Interviewer: A lysine sits midway along a strand of our target, a DUF4313 domain-containing protein from Bacteroidales, where a 72-residue minibinder is modelled to dock.

The target is: MIQTIYKGTDLVFNIKLEDKDGIPFRVRNTSEFILRLYTTNPAEFIECSFKDGDLTGIIEEDRIDKAVINSSDLDKLQSGLIYYSYSFKSPNAMFNDAYYDEVVKGQTNYYLK

The starting binder is: RRLTFRFFSDREEALRFLEEVMAEMELLEEENLRGPNGVTAVLYTLRKKDGSVWDVMFVRLSDGSYTVMISH

Folding the sequences together gives this model.
């Protein structure tokens, strides 16, 4: 259940965004998408984002977006369970605009050593 | 690992999708969360029949819209 991630390795999340009908759309088609990862201190986080037209830590593949957290970024975090938060803002007419916010906090099954 | 975010403007549609995702899964844990500006969420930890563990989160955003997030 808990998977240990050692400093010196990369961590990758496949990101899939869908409208209410399950139709996929891409991170670059939002006006803003921010994913943050942290362990002991939510103010000390790694960010994977699209904002101001720029992708940071997100790689666009043919059918999927990948949030990539490289080993040098992971080395900056204290050891502990990895948590995430995300926020999102979209100009897509299928959604009401969601204002940026530190919206949701979750726990991964990854433990950083 | 995959993070899937499905976005809804209508609460009933979001709940219907949530129930559909959680169907035939064993609920292991349920946690209520609060975010800034009135954001709330419920995090469900679930087990499928094949033994895999999923995290599903039902989120009410500050603008009154909803997200169902699936992590597995």
């Amino acid at each position: 259940m808990i998977q240990t991630i050692y400093k010196g390795t990369d961590l990758v999340f496949n990101i899939k965004l869908e409208d209410k009908d399950g139709i996929p759309f891409r991170v670059r088609n939002t006006s803003e998408f921010i994913l943050r990862l942290y362990t002991t201190n939510p103010a000390e986080f790694i960010e994977c984002s699209f904002k101001d037209g720029d992708l940071t830590g997100i790689i666009e593949e043919d059918r999927i977006d990948k949030a990539v957290i490289n080993s040098s970024d992971l080395d900056k975090l204290q050891s502990g369970l990895i948590y995430y938060s995300y926020s999102f803002k979209s100009p897509n007419a299928m959604f009401n605009d969601a204002y940026y916010d530190e919206v949701v906090k979750g726990q991964t099954n990854y433990y950083l050593k | 690992r995959r993070l899937t975010f499905r976005f809804f403007s209508d609460r009933e549609e979001a709940l219907r999708f949530l129930e559909e995702v959680m169907a035939e899964m064993e609920l292991l844990e349920e946690e209520n969360l609060r975010g800034p500006n009135g954001v709330t969420a419920v995090l469900y930890t679930l087990r499928k029949k094949d033994g895999s563990v999923w995290d599903v989160m039902f989120v009410r955003l500050s603008d009154g819209s909803y997200t169902v997030m699936i992590s597995h």

How do they meet?

Designer: The binder's first strand pairs with the target's backbone around that lysine, K16. Every structure and binding outcome here is computed, not measured. The starting design is our first baseline.

Interviewer: Will M69D let the binder engage the target more strongly?

Designer: No, far less strongly, by prediction. M69, on the binder's fifth strand, rests against target Y84, and the mutant has no reliable pose. In this sequence, aspartate apparently cannot make up for that packing.

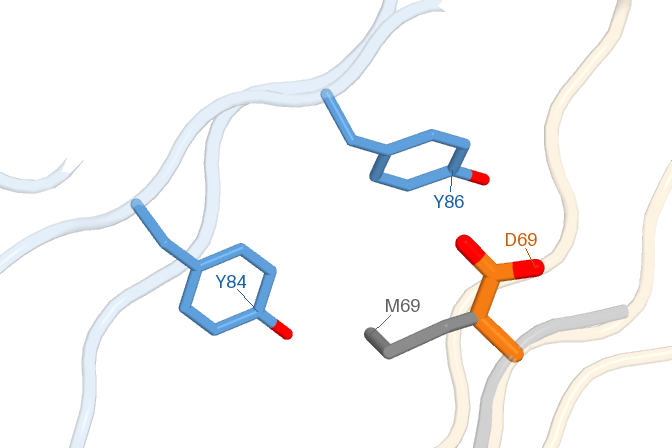
M69D is overlaid on the earlier pose, with the old side chain gray, the new one orange, and target Y84 and Y86 blue. Throughout, dashed lines are the polar contacts of just the one model drawn; some don't hold up in repeat predictions, and the text doesn't count them.

Interviewer: If we make R6T+S62R, do we lose affinity?

Designer: Yes, predicted affinity falls sharply, leaving the docking uncertain. First-strand R6 forms a salt bridge with target E18 and lies against K20, while binder loop residue S62 only grazes target D101. Losing the bridge may matter, but neither edit is isolated.

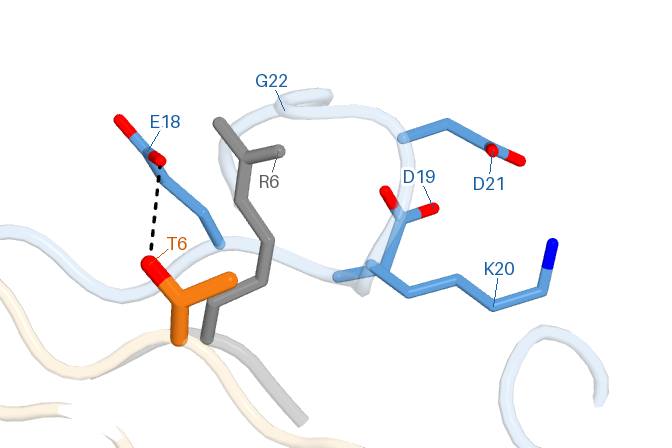
R6T appears with target E18 through G22.

Interviewer: Predict the direction in which S52E shifts affinity.

Designer: Neither direction; affinity is likely unchanged. Fourth-strand S52 has no stable target contact, and glutamate merely brushes target M1. The baseline keeps serine.

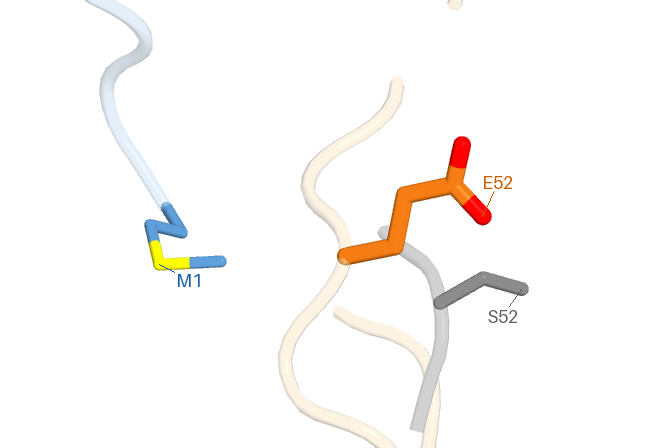
S52E appears beside target M1.

Interviewer: Could F7R cost the binder some of its grip?

Designer: Yes, the modelled grip loosens greatly. First-strand F7 nestles among target L17, F25, F88 and F95. A charged arginine probably suits that oily pocket poorly, and no dependable pose emerges.

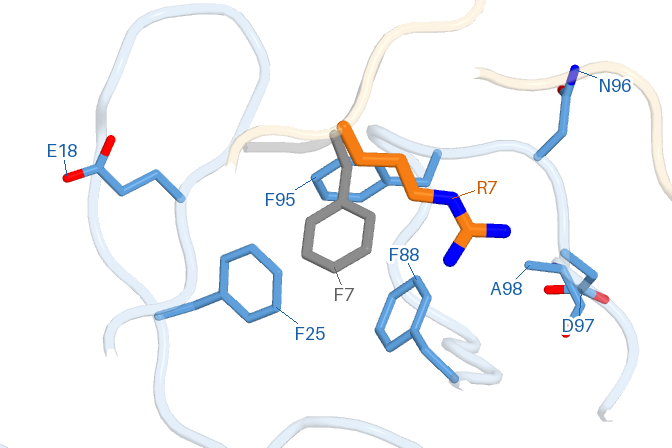
F7R is overlaid on the earlier pose near target F25, F88 and F95.

Interviewer: Would you label R2D a gain, a loss or neutral for binding?

Designer: A predicted gain. First-strand R2 puts a positive charge near target K16. Aspartate instead packs against K16, forms a salt bridge with it and hydrogen-bonds to target N14, so relief of repulsion is a plausible cause. This mutant becomes the baseline.

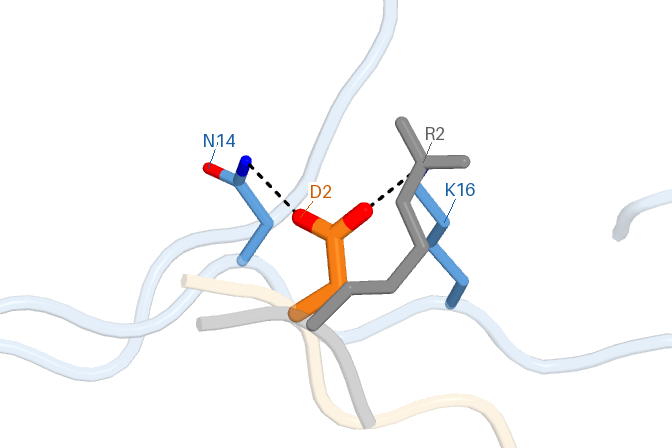
R2D appears with target N14 and K16.

Interviewer: What is the expected outcome of L3P+V53I?

Designer: Probably much weaker binding, with no settled pose. Binder L3 touches target F13 and L35 and pairs its backbone with N14 and K16. Fourth-strand V53 contacts target M1 and N109. Proline lacks a backbone amide hydrogen and could break the strand pairing, although both edits arrive together.

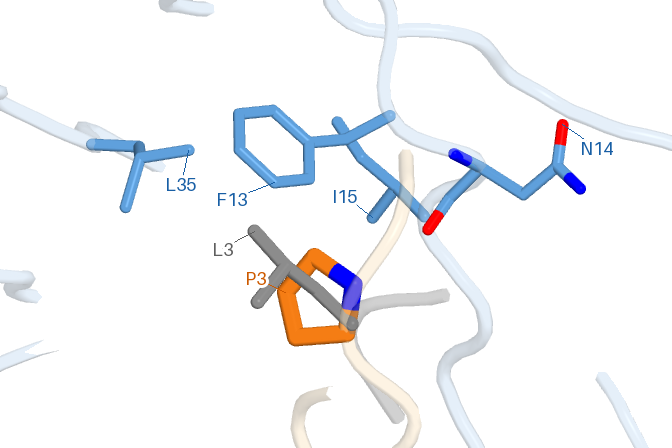
L3P is overlaid on the earlier pose near target F13, N14 and L35.

Interviewer: Will F5S make the binder engage more strongly?

Designer: No, the prediction is far weaker engagement and an unresolved pose. Midway along the first strand, F5 packs against target L17, F33 and Y86. Serine is presumably too small and polar for that space.

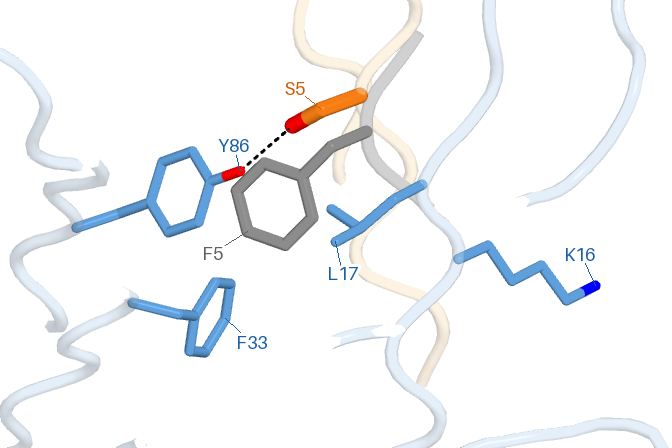
F5S appears with target L17, F33 and Y86.

Interviewer: If we make D2R+L3V, do we lose affinity?

Designer: Yes, computed affinity falls steeply, and no pose is convincing. D2R gives up the salt bridge to target K16. The drop exceeds the earlier gain from R2D, suggesting that the shorter valine also reaches target F13 and L35 poorly.

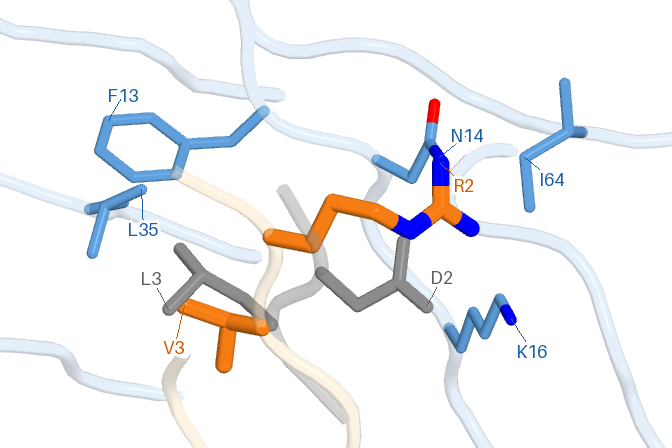
D2R+L3V is overlaid on the earlier pose near target F13, K16 and L35.

Interviewer: Which way does D2R+G35Y shift affinity?

Designer: Downward; predicted affinity drops a long way, without a clear pose. Arginine again replaces the acid beside target K16. Second-strand G35 has no lasting target contact, so the contacts cannot explain any further cost from tyrosine.

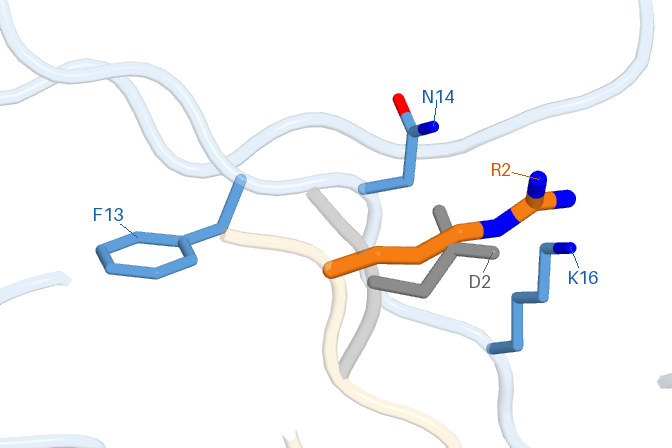
D2R is overlaid on the earlier pose near target N14 and K16.

Interviewer: Could L3E cost some grip?

Designer: Yes, the predicted grip loosens severely, and the binder's placement becomes unreliable. Glutamate puts a charge where leucine meets target F13 and L35, probably a poor match for those nonpolar neighbours.

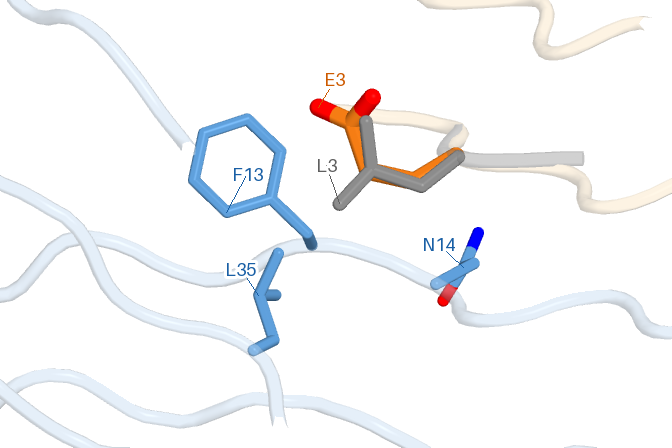
L3E is overlaid on the earlier pose near target F13 and L35.

Interviewer: Is F5V+M57F a gain, a loss or neutral?

Designer: A predicted loss. V5 keeps the backbone pairing and target L17 but loses F33 and Y86. Fourth-strand F57 adds target V104 to methionine's contacts. The pose shifts, making some new contacts but separating binder L3 from target F13. Thinner packing may be responsible, though the edits aren't separated.

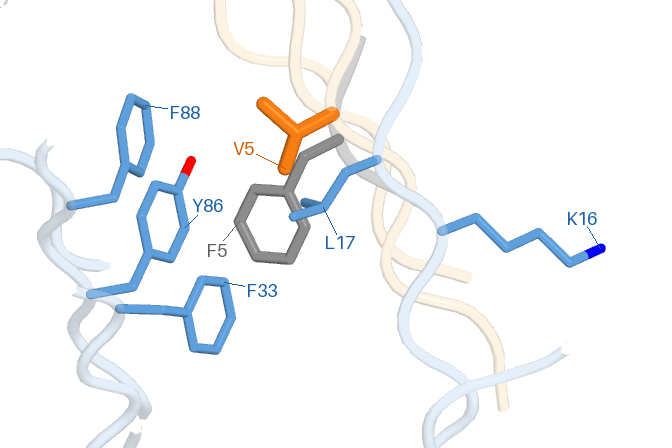
F5V appears with target L17, F33 and Y86.

Interviewer: What should we expect from F5M+F7I?

Designer: Probably diminished binding. M5 retains phenylalanine's partners, whereas I7 keeps the backbone bonds and target F88 but loses L17, F25 and F95. Binder E13 also loses its salt bridge to target K20. That points toward F7I without proving it.

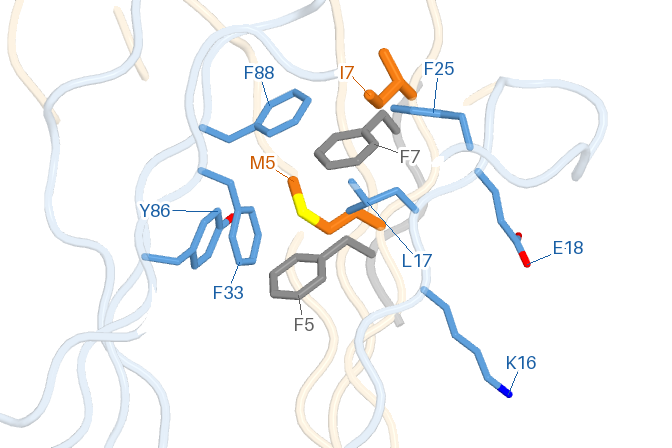
F5M+F7I appears with target L17, F25, F33, Y86 and F88.

Interviewer: Will D2N+M69D let the binder engage more strongly?

Designer: Yes, more strongly in the prediction, making this the baseline. N2 loses the salt bridge but keeps its hydrogen bond to target N14. D69 leaves target Y84 to touch and hydrogen-bond with Y86, while binder L3 gains target I15 and Y84. Since M69D fares badly alongside R2, its effect seems to depend on context, and neither edit earns sole credit.

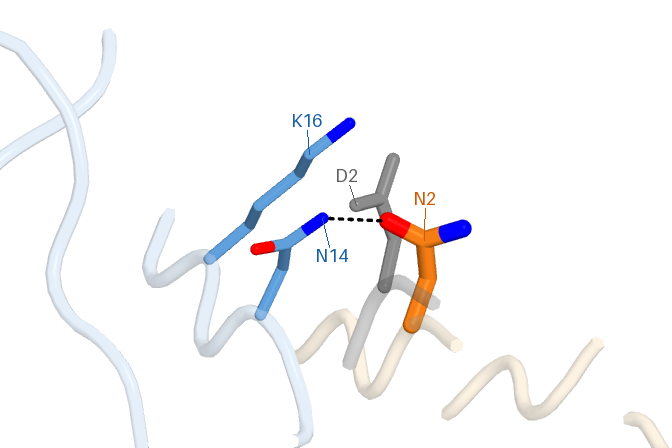
D2N appears with target N14 and K16.

Interviewer: With F5D+F8L, do we lose affinity?

Designer: Yes, modelled affinity falls heavily, with no trustworthy pose. In this baseline, F5 contacts target L17, Y84 and Y86, and F8, further along the strand, leans on target K20. Burying aspartate is the likelier problem, but F8L may contribute.

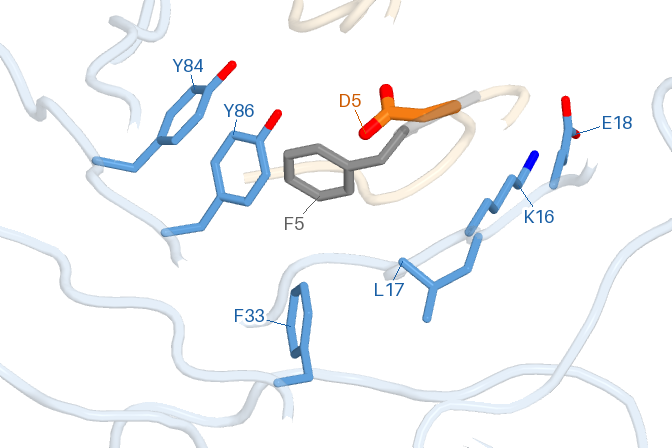
F5D is overlaid on the earlier pose near target L17, Y84 and Y86.

Interviewer: In which direction does D55V move affinity?

Designer: Upward; predicted affinity rises, and this mutant becomes the baseline. Fourth-strand D55 hydrogen-bonds to target Q107 and N109, whereas valine packs across Q107, T108 and N109. Binder R1, N2 and S71 also gain contacts with target I5, K16 and T108, respectively. Valine favors strands and may fit more snugly here than a charge.

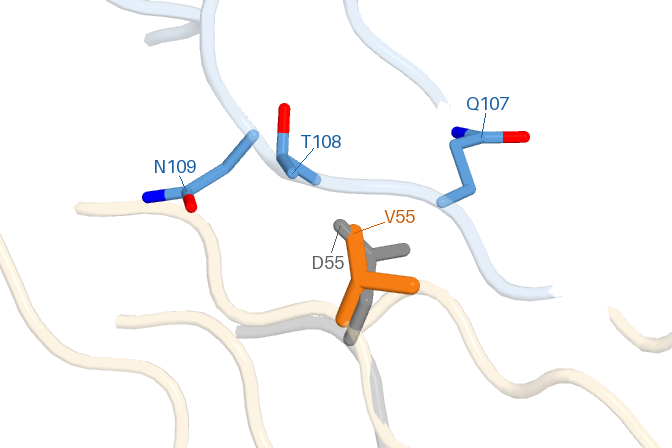
D55V appears with target Q107, T108 and N109.

Interviewer: Could V53I loosen the grip?

Designer: No, the expected grip stays about as before. Both residues touch target M1 and I2 and hydrogen-bond to N109 through the backbone. The baseline keeps valine.

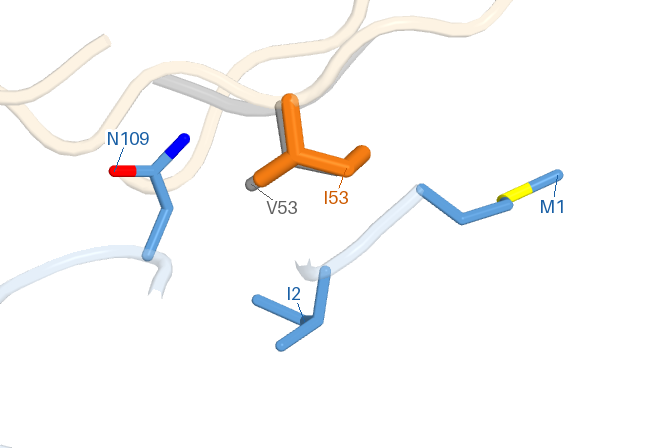
V53I appears with target M1, I2 and N109.

Interviewer: How would you label T4Q+D63L: gain, loss or neutral?

Designer: A large predicted loss, with the docking in doubt. First-strand T4 lies against target K16 and E18, and binder loop residue D63 against target N96. Losing a strand-favoring threonine or a polar loop residue could hurt; the contacts don't say which.

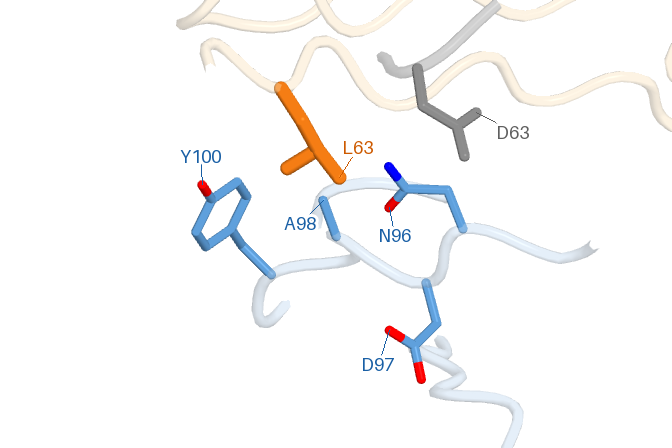
D63L is overlaid on the earlier pose near target N96, D97 and Y100.

Interviewer: What is the expected binding outcome of V53W?

Designer: Probably unchanged binding, so valine stays. Tryptophan keeps the contacts with target M1, I2 and N109, though binder M57 loses touch with target K105. The extra bulk seems tolerated but unrewarded.

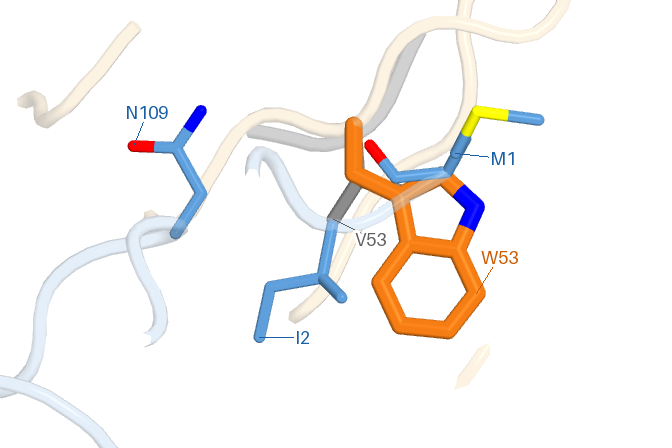
V53W appears with target M1, I2 and N109.

Interviewer: Which design comes out best overall?

Designer: The one carrying R2N+D55V+M69D relative to the start. It is predicted to bind far better, with a confidently modelled interface.

Its sequence is: RNLTFRFFSDREEALRFLEEVMAEMELLEEENLRGPNGVTAVLYTLRKKDGSVWVVMFVRLSDGSYTVDISH

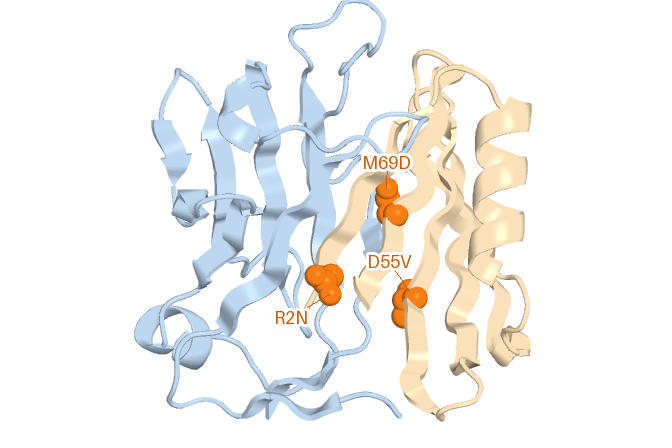
The final complex shows the target in pale blue and the binder in pale orange, with side chains that differ from the start as orange spheres.

Interviewer: So what does this target want from a binder?

Designer: The predictions favor a strand that pairs with the target's backbone from N14 to K20 and supplies large nonpolar side chains: leucine at binder position 3 and phenylalanine at 5 and 7. Between them, T4 and R6 lie over the target's charged residues and seem worth keeping, though neither is changed alone. Binder position 2 does better with aspartate or asparagine than with a positive charge beside target K16.

Across the binder's sheet, the predictions prefer valine to aspartate at 55 and accept several nonpolar sizes at 53. Aspartate at 69 can hydrogen-bond to target Y86, but is supported only together with binder N2. They argue against proline in the pairing strand, and against charged or small side chains at binder positions 3, 5 and 7.